Mutations in an antibody Fv against Rpn11

A helical lysine, its charged tip held by an antibody loop, marked the modelled binding site on the proteasome-associated protease Rpn11 from Geoglobus acetivorans. All structures and effects on binding were computed, and none was tested by experiment.

Target sequence: MQLSEDMVVKFKISKKVWDFLRSVVQSDFERCGLLFGRGDVVLQAIEIENIRKSPVEFELSPLESLKAFEEAEEKNLEVVGVWHTHLQNATPSAKDIQGMKNFPGLWIISSRKEIRGYVLEREVLEVELEII

Starting Fv: VH: EVKLHQSGAELVNPGASVKISCKAPGYTDFFLPIEWVKQRPGHGLEWIGEIAMFKGKTNYNEKFKDKATFTADTSSNTAYMQLSSLTSDDSAVYYCAKGTDLYWGQGTTVTVSS VL: DIELTQSPSSMYASLGERVTITCKASQDIINVLNWFQQKPGKSPKTLIYHASNLKDGVPSRFSGSGSGQDYSLIISSLEFEDMGIYYCLQGVKYPDTFGGGTKLELK

Co-folded model of the target and the binder:
């Protein structure tokens, strides 16, 4: 295997989080939020207000995000990544790539047809999501 | 107009190190990364790298990985770039920018004496 | 590394003229491209982000277009204050890379 110990091409995701992400339906605006867990394991998803109020882009509320970080710390969870919705396919846009630079970690995009995960290394790399 | 504030000009000897600071106003988005850019006369702009203020992840241009080191102090909303083992090729204006170059600093001139 | 080739490297243009500056990428950069203006002795100023989005406060005579490998910055009617050097920057793949610049002089 050519990958170093610091490179992760697979994340584990709890069934509760998976079911939540499958249930998320975009309305007037992109929906988005945070992913919490430990290391490469996602254990909780929390929805955060999209302050951009746009059907095609998002920006997490800073205040709600900080509150969510505090609550996760109380449960001994760390932030693992970000999730958001697309109407069509689960491929990242230019703005999503910028987001990955702002928020390093796992990015999950949920659409009606699929849920796909990504990290930004030298460039965007799709990761495997294993449901546990 | 939002502006980042950089530390002042530096005149340094060859082989020395210099540390440039870049302070963002408190009203700028906490999550936006800090970018570092080099400009020598006649050479345009070169991307040195970036530091994500969230989690502190760094990405360096390979050309500069042995030259530049990024750090950040989130409590003061300040990023730093240290340049080491300075040579005349390091004489340049150095810029910081925030938010994928949406907000720019005023620049810091580094002059390496002969 | 992704190479960005700007054209022309320099040009003269008259007030009121439509100016087009191009940036060609060595591979598809999926609209992860920004445009900057730099005046002598000043920091760069962002004009356009993500290929076509005008930054707040930038005059509407500036616009960006393109996709894939081919991008353009357009000034619909040149004004005296538009003199300077224009740069493109891609951010799809590390290291981020700038184009070589286009010097725009008023004549």
């Amino acid at each position: 295997m050519q990958l170093s110990e610091d490179m992760v091409v697979k994340f584990k995701i709890s069934k509760k989080v998976w079911d939540f992400l499958r249930s998320v339906v975009q309305s007037d605006f992109e929906r988005c939020g945070l992913l919490f867990g430990r290391g490469d394991v996602v254990l909780q998803a929390i929805e955060i207000e999209n302050i951009r109020k746009s059907p095609v882009e998002f920006e997490l509320s800073p205040l709600e995000s900080l509150k969510a970080f505090e609550e996760a710390e109380e449960k001994n969870l760390e932030v693992v990544g970000v999730w958001h919705t697309h109407l069509q396919n689960a491929t990242p846009s230019a703005k999503d790539i910028q987001g990955m630079k702002n928020f390093p970690g796992l990015w999950i995009i949920s659409s009606r047809k699929e849920i796909r995960g990504y990290v930004l290394e030298r460039e965007v790399l799709e990761v495997e999501l294993e449901i546990i | 107009e939002v502006k980042l504030h950089q530390s002042g000009a530096e005149l340094v000897n060859p082989g020395a190190s210099v540390k440039i600071s870049c302070k963002a106003p408190g009203y700028t988005d906490f999550f936006l990364p800090i970018e570092w850019v080099k400009q020598r006369p006649g050479h345009g702009l070169e991307w040195i790298g970036e530091i994500a203020m969230f989690k502190g992840k760094t990405n360096y241009n390979e050309k500069f990985k042995d030259k530049a080191t990024f750090t950040a102090d989130t409590s003061s909303n300040t990023a730093y770039m240290q340049l080491s083992s300075l040579t005349s090729d390091d004489s340049a204006v150095y810029y910081c920018a925030k938010g994928t170059d949406l907000y720019w600093g005023q620049g810091t001139t580094v002059t390496v004496s002969s | 590394d992704i190479e960005l080739t700007q054209s022309p490297s320099s040009m003269y243009a008259s007030l009121g003229e439509r100016v087009t500056i191009t940036c060609k990428a060595s591979q598809d950069i999926i609209n992860v491209l920004n445009w900057f203006q730099q005046k002598p002795g000043k920091s760069p100023k962002t004009l356009i982000y993500h290929a076509s989005n005008l930054k707040d406060g930038v005059p509407s005579r500036f616009s960006g277009s393109g996709s894939g490998q081919d991008y353009s910055l357009i000034i619909s009617s040149l004004e005296f204050e538009d003199m300077g050097i224009y740069y493109c920057l891609q951010g799809v793949k590390y290291p981020d890379t700038f184009g070589g610049g286009t010097k725009l002089e008023l004549k």

Numbering ran sequentially along each chain, with binder residues labelled heavy or light. Each mutant was made from the template, meaning the best design up to that point.

Mutant 1 combined light p.Gly91Asn and p.Lys93Arg, and the predicted verdict was strongly destabilizing for binding. Light Gly91 had made a backbone hydrogen bond to that lysine, target Lys101, while light Lys93 had rested against target Arg122 and Glu123. The mutant could not be placed reliably on the target. Crowding at the former glycine was plausible, but neither mutation could be blamed separately. Both were dropped.

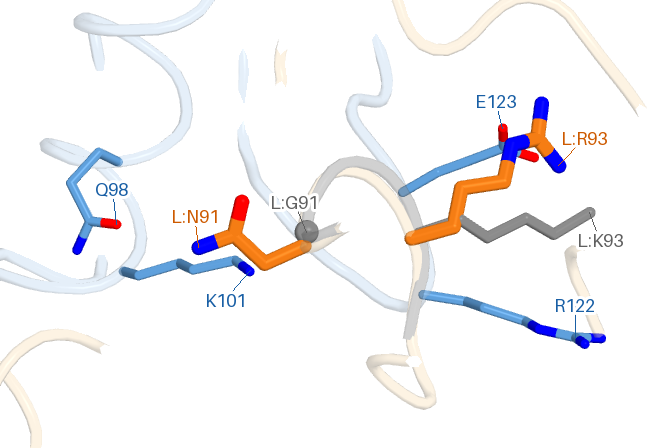
Light p.Gly91Asn and p.Lys93Arg overlaid on the template pose, with old side chains in gray, new ones in orange, and target Gln98, Lys101, Arg122 and Glu123 in blue. Dashes in these pictures mark polar contacts in a single prediction; the text follows the consensus of the predictions, so the two can differ.

Mutant 2 put heavy p.Phe31Met and light p.Tyr94His on the binder, and predicted binding fell far below the template's. Heavy Phe31 had lain against target Pro62, Phe69 and Phe103, and light Tyr94 against target Lys101, Leu120 and Arg122. No dependable pose emerged. Two aromatic contacts had been altered at once, so their shares of the loss were unknown, and the template stood.

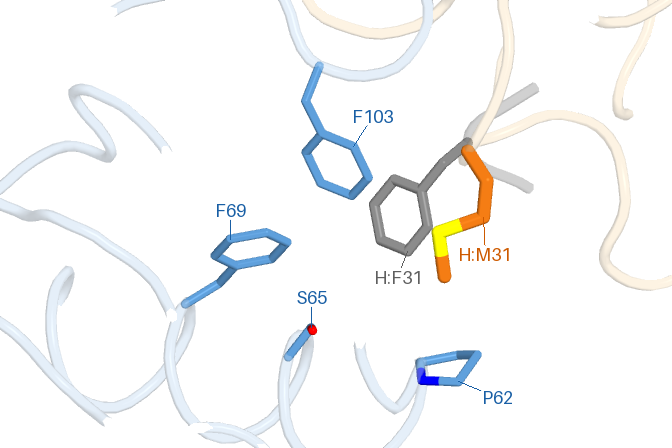
Heavy p.Phe31Met overlaid near target Pro62, Ser65, Phe69 and Phe103.

Mutant 3, heavy p.Asp29Tyr, was expected to weaken the complex greatly. Heavy Asp29 had sat close to the like charge of target Glu59. Tyrosine removed that charge, yet left the binding geometry uncertain, perhaps because its ring was too bulky for the spot. It was not kept.

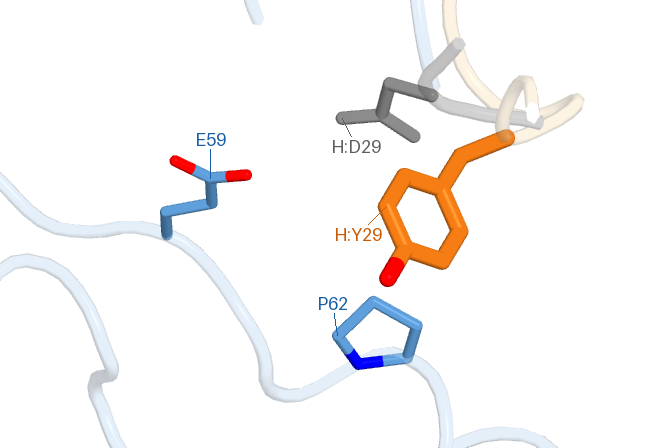
Heavy p.Asp29Tyr overlaid near target Glu59 and Pro62.

Mutant 4, heavy p.Glu50Asp, seemed to leave modelled complex formation about unaffected relative to the template. Heavy Glu50 had only grazed target Lys101, and the shorter aspartate held no lasting target contact, so there was probably little to lose. Heavy Phe31 picked up target Ser65, but the template stayed.

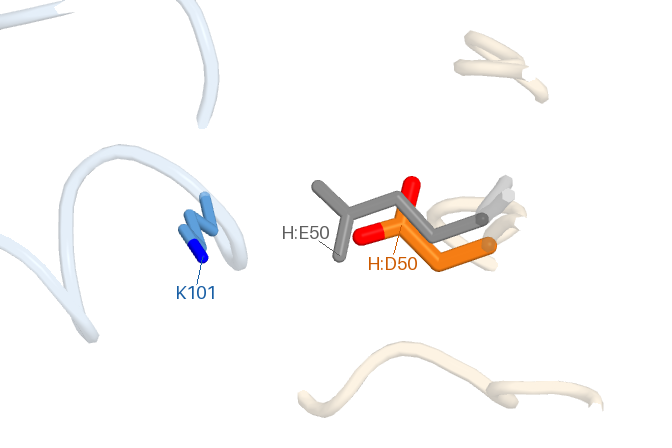
Heavy p.Glu50Asp beside target Lys101.

Mutant 5 carried heavy p.Phe54Gly, computed to be strongly destabilizing for binding. The ring of heavy Phe54 had nestled among target Phe69, Val79 and Phe103. Glycine presumably left this hydrophobic patch uncovered and loosened CDR-H2, and the model found no convincing complex. Phenylalanine was retained.

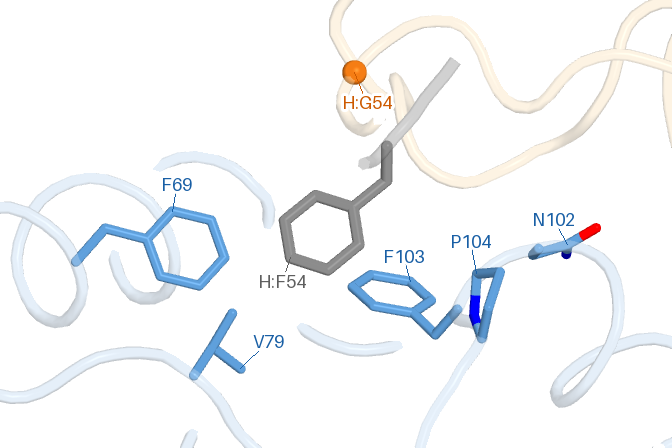
Heavy p.Phe54Gly overlaid near target Phe69, Val79 and Phe103.

Mutant 6 placed heavy p.Phe31Leu on the binder, and predicted binding was flat against the template. Leucine still touched target Phe103 but gave up target Pro62 and Phe69. A smaller hydrophobic side chain apparently sufficed here, though it brought no advantage and was not adopted.

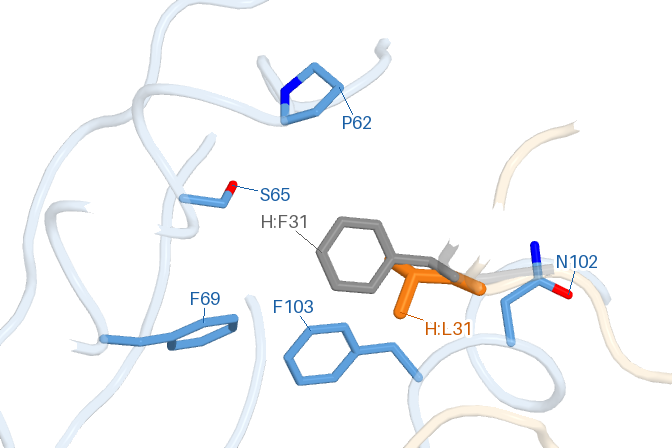
Heavy p.Phe31Leu among target Pro62, Phe69 and Phe103.

Mutant 7, heavy p.Glu50Tyr, was expected to weaken the complex severely. The glutamate had merely brushed target Lys101, yet with tyrosine the Fv had no trustworthy placement. Since aspartate had been tolerated, the likely causes were added bulk or the loss of negative charge near the lysine. The mutation was discarded.

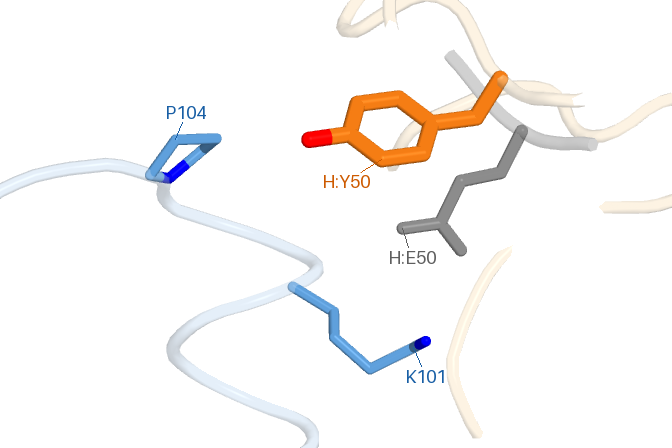
Heavy p.Glu50Tyr with target Lys101 and Pro104.

Mutant 8, pairing heavy p.Leu32Tyr with heavy p.Asp101Glu, seemed to favor modelled complex formation relative to the template. Heavy Leu32 had scarcely reached target Asn102, whereas tyrosine lay against both target Gln98 and Asn102. Heavy residue 101 had no persistent target contact in either form. The broader ring may have helped by covering these amide side chains, but neither mutation was tested alone. Both entered the template.

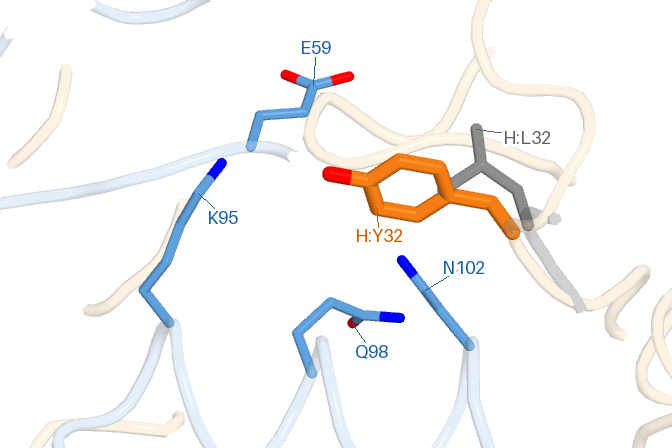
Heavy p.Leu32Tyr with target Glu59, Lys95, Gln98 and Asn102.

Mutant 9 carried heavy p.Asp29Asn, and the predicted verdict was stabilizing for binding. Where aspartate had faced target Glu59 with a like charge, asparagine hydrogen-bonded to it and leaned on target Pro62. The amide probably relieved repulsion without the bulk of tyrosine. Nearby, heavy Phe30 gained contact with target Leu66, while heavy Tyr32 lost its packing against target Gln98 and Asn102. This mutant became the template.

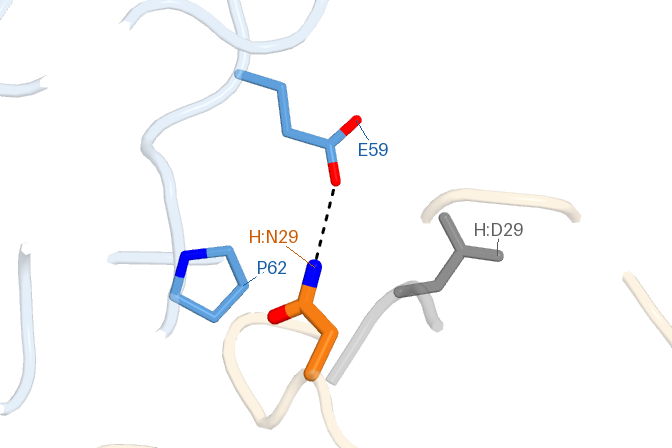
Heavy p.Asp29Asn near target Glu59 and Pro62, with the earlier binder overlaid on the new pose.

Mutant 10 put heavy p.Pro33Gln on the binder, and computed binding stayed level with the template's. Proline had touched target Lys101 and Asn102, and glutamine kept only the lysine. Heavy Phe31 meanwhile reached target Leu60, possibly offsetting the loss. The mutation was not carried forward.

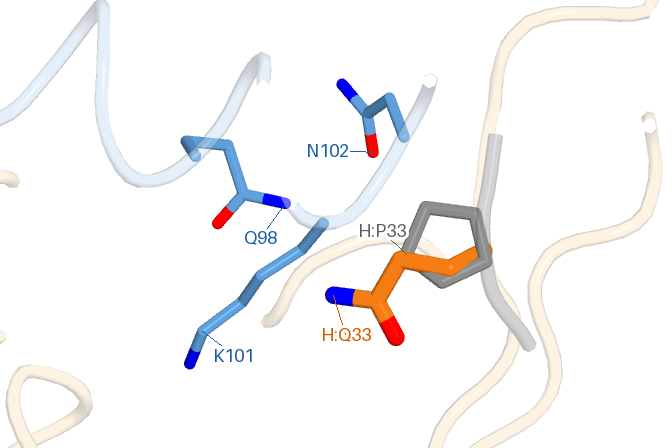
Heavy p.Pro33Gln beside target Gln98, Lys101 and Asn102.

Mutant 11, light p.Lys93Glu, was expected to weaken the complex sharply. Light Lys93 had sat near the positive charge of target Arg122, but in this template it had also formed a salt bridge with target Glu123. Reversing the charge probably turned that attraction into repulsion, although no reliable pose was available to confirm it. Lysine stayed.

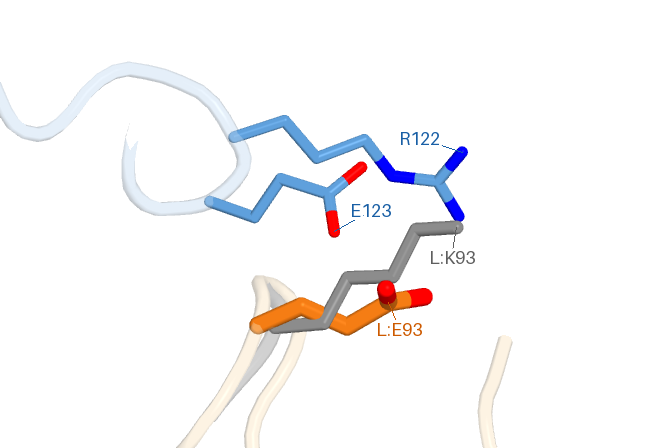
Light p.Lys93Glu overlaid near target Arg122 and Glu123.

Mutant 12, light p.Tyr94Asp, seemed to disfavor modelled complex formation strongly relative to the template. The tyrosine had fitted against target Lys101, Leu120 and Arg122, with its backbone hydrogen-bonded to the arginine. The mutant settled into no clear pose and was set aside. Although an acid might have suited the basic neighbors, the ring's packing surface evidently mattered more.

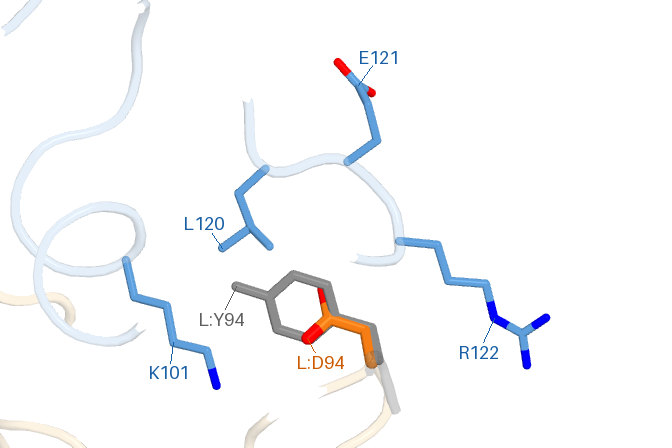
Light p.Tyr94Asp overlaid near target Lys101, Leu120, Glu121 and Arg122.

Mutant 13 carried heavy p.Pro33Ala, computed to be stabilizing for binding. Proline's packing against target Lys101 and Asn102 gave way to a backbone hydrogen bond with that asparagine. Heavy Phe31 also gained target Leu60, and heavy Glu50 settled against target Lys101. Removing proline freed a backbone NH, but glutamine had done so without benefit, so alanine's small size probably allowed the closer fit. The mutation joined the template.

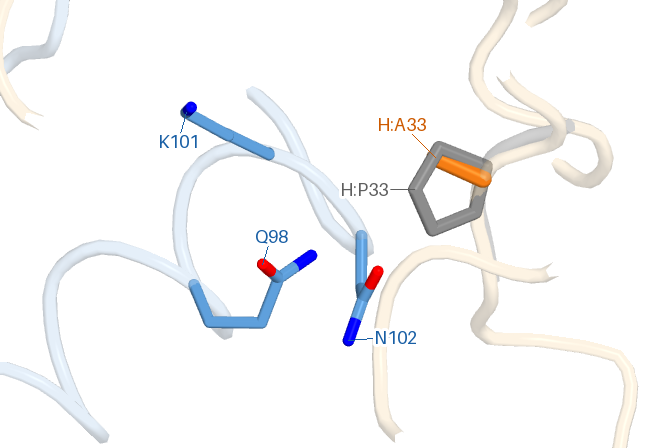
Heavy p.Pro33Ala beside target Gln98, Lys101 and Asn102.

Mutant 14 placed light p.Asp96Tyr on the binder, and predicted binding dropped far below the template's. The aspartate's salt bridge with target Lys101 was replaced by a hydrogen bond and packing. Light Tyr94 also lost its packing against target Lys101 and Leu120 and met target Glu121 instead. The neutral ring appeared both to replace the charge poorly and to disturb its neighbor, and it was dropped.

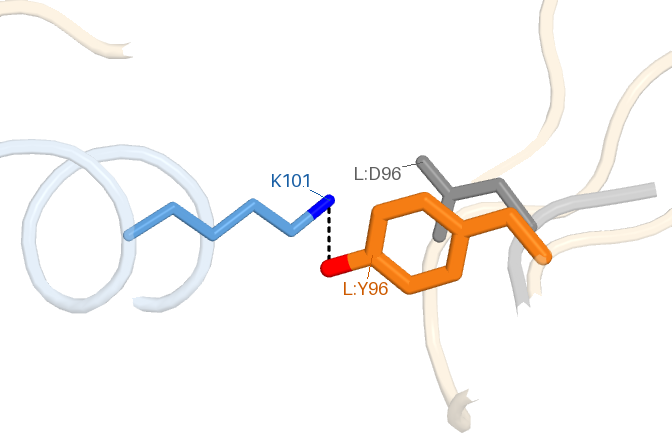
Light p.Asp96Tyr beside target Lys101.

The best design overall was mutant 13, carrying heavy p.Asp29Asn, p.Leu32Tyr, p.Pro33Ala and p.Asp101Glu with an unchanged light chain. It was predicted to bind far better than the starting Fv, and its interface was modelled with confidence.

Final Fv: VH: EVKLHQSGAELVNPGASVKISCKAPGYTNFFYAIEWVKQRPGHGLEWIGEIAMFKGKTNYNEKFKDKATFTADTSSNTAYMQLSSLTSDDSAVYYCAKGTELYWGQGTTVTVSS VL: DIELTQSPSSMYASLGERVTITCKASQDIINVLNWFQQKPGKSPKTLIYHASNLKDGVPSRFSGSGSGQDYSLIISSLEFEDMGIYYCLQGVKYPDTFGGGTKLELK

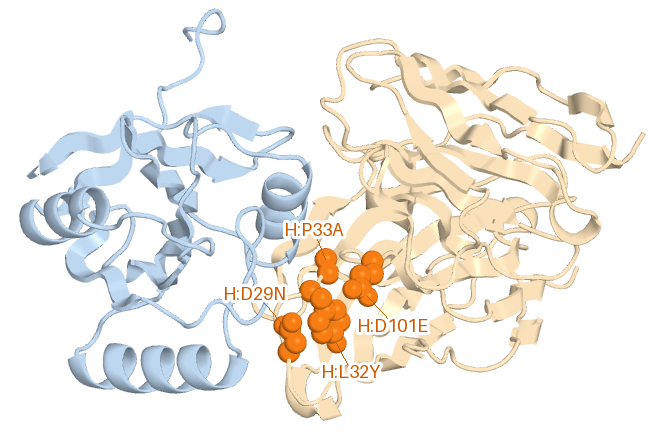
The whole final complex, with the target in pale blue, the binder in pale orange, and side chains that differ from the start as orange spheres.

Taken together, the predictions favored a binder that met target Lys101 with an acid at light 96, a backbone hydrogen bond from light Gly91 and a tyrosine at light 94. They also favored lysine at light 93, opposite target Glu123, and accepted either acid at heavy 50. The hydrophobic patch around target Phe69, Val79 and Phe103 called for the ring of heavy Phe54, supported by phenylalanine or leucine at heavy 31.

In CDR-H1, the models preferred a compact neutral amide at heavy 29, facing target Glu59, and a small residue at heavy 33 whose backbone could reach target Asn102. Heavy Tyr32 and Glu101 were supported only as a pair. The predictions argued against tyrosine at heavy 29, heavy 50 or light 96, against acids at light 93 or 94, and against stripping the side chain from heavy 54.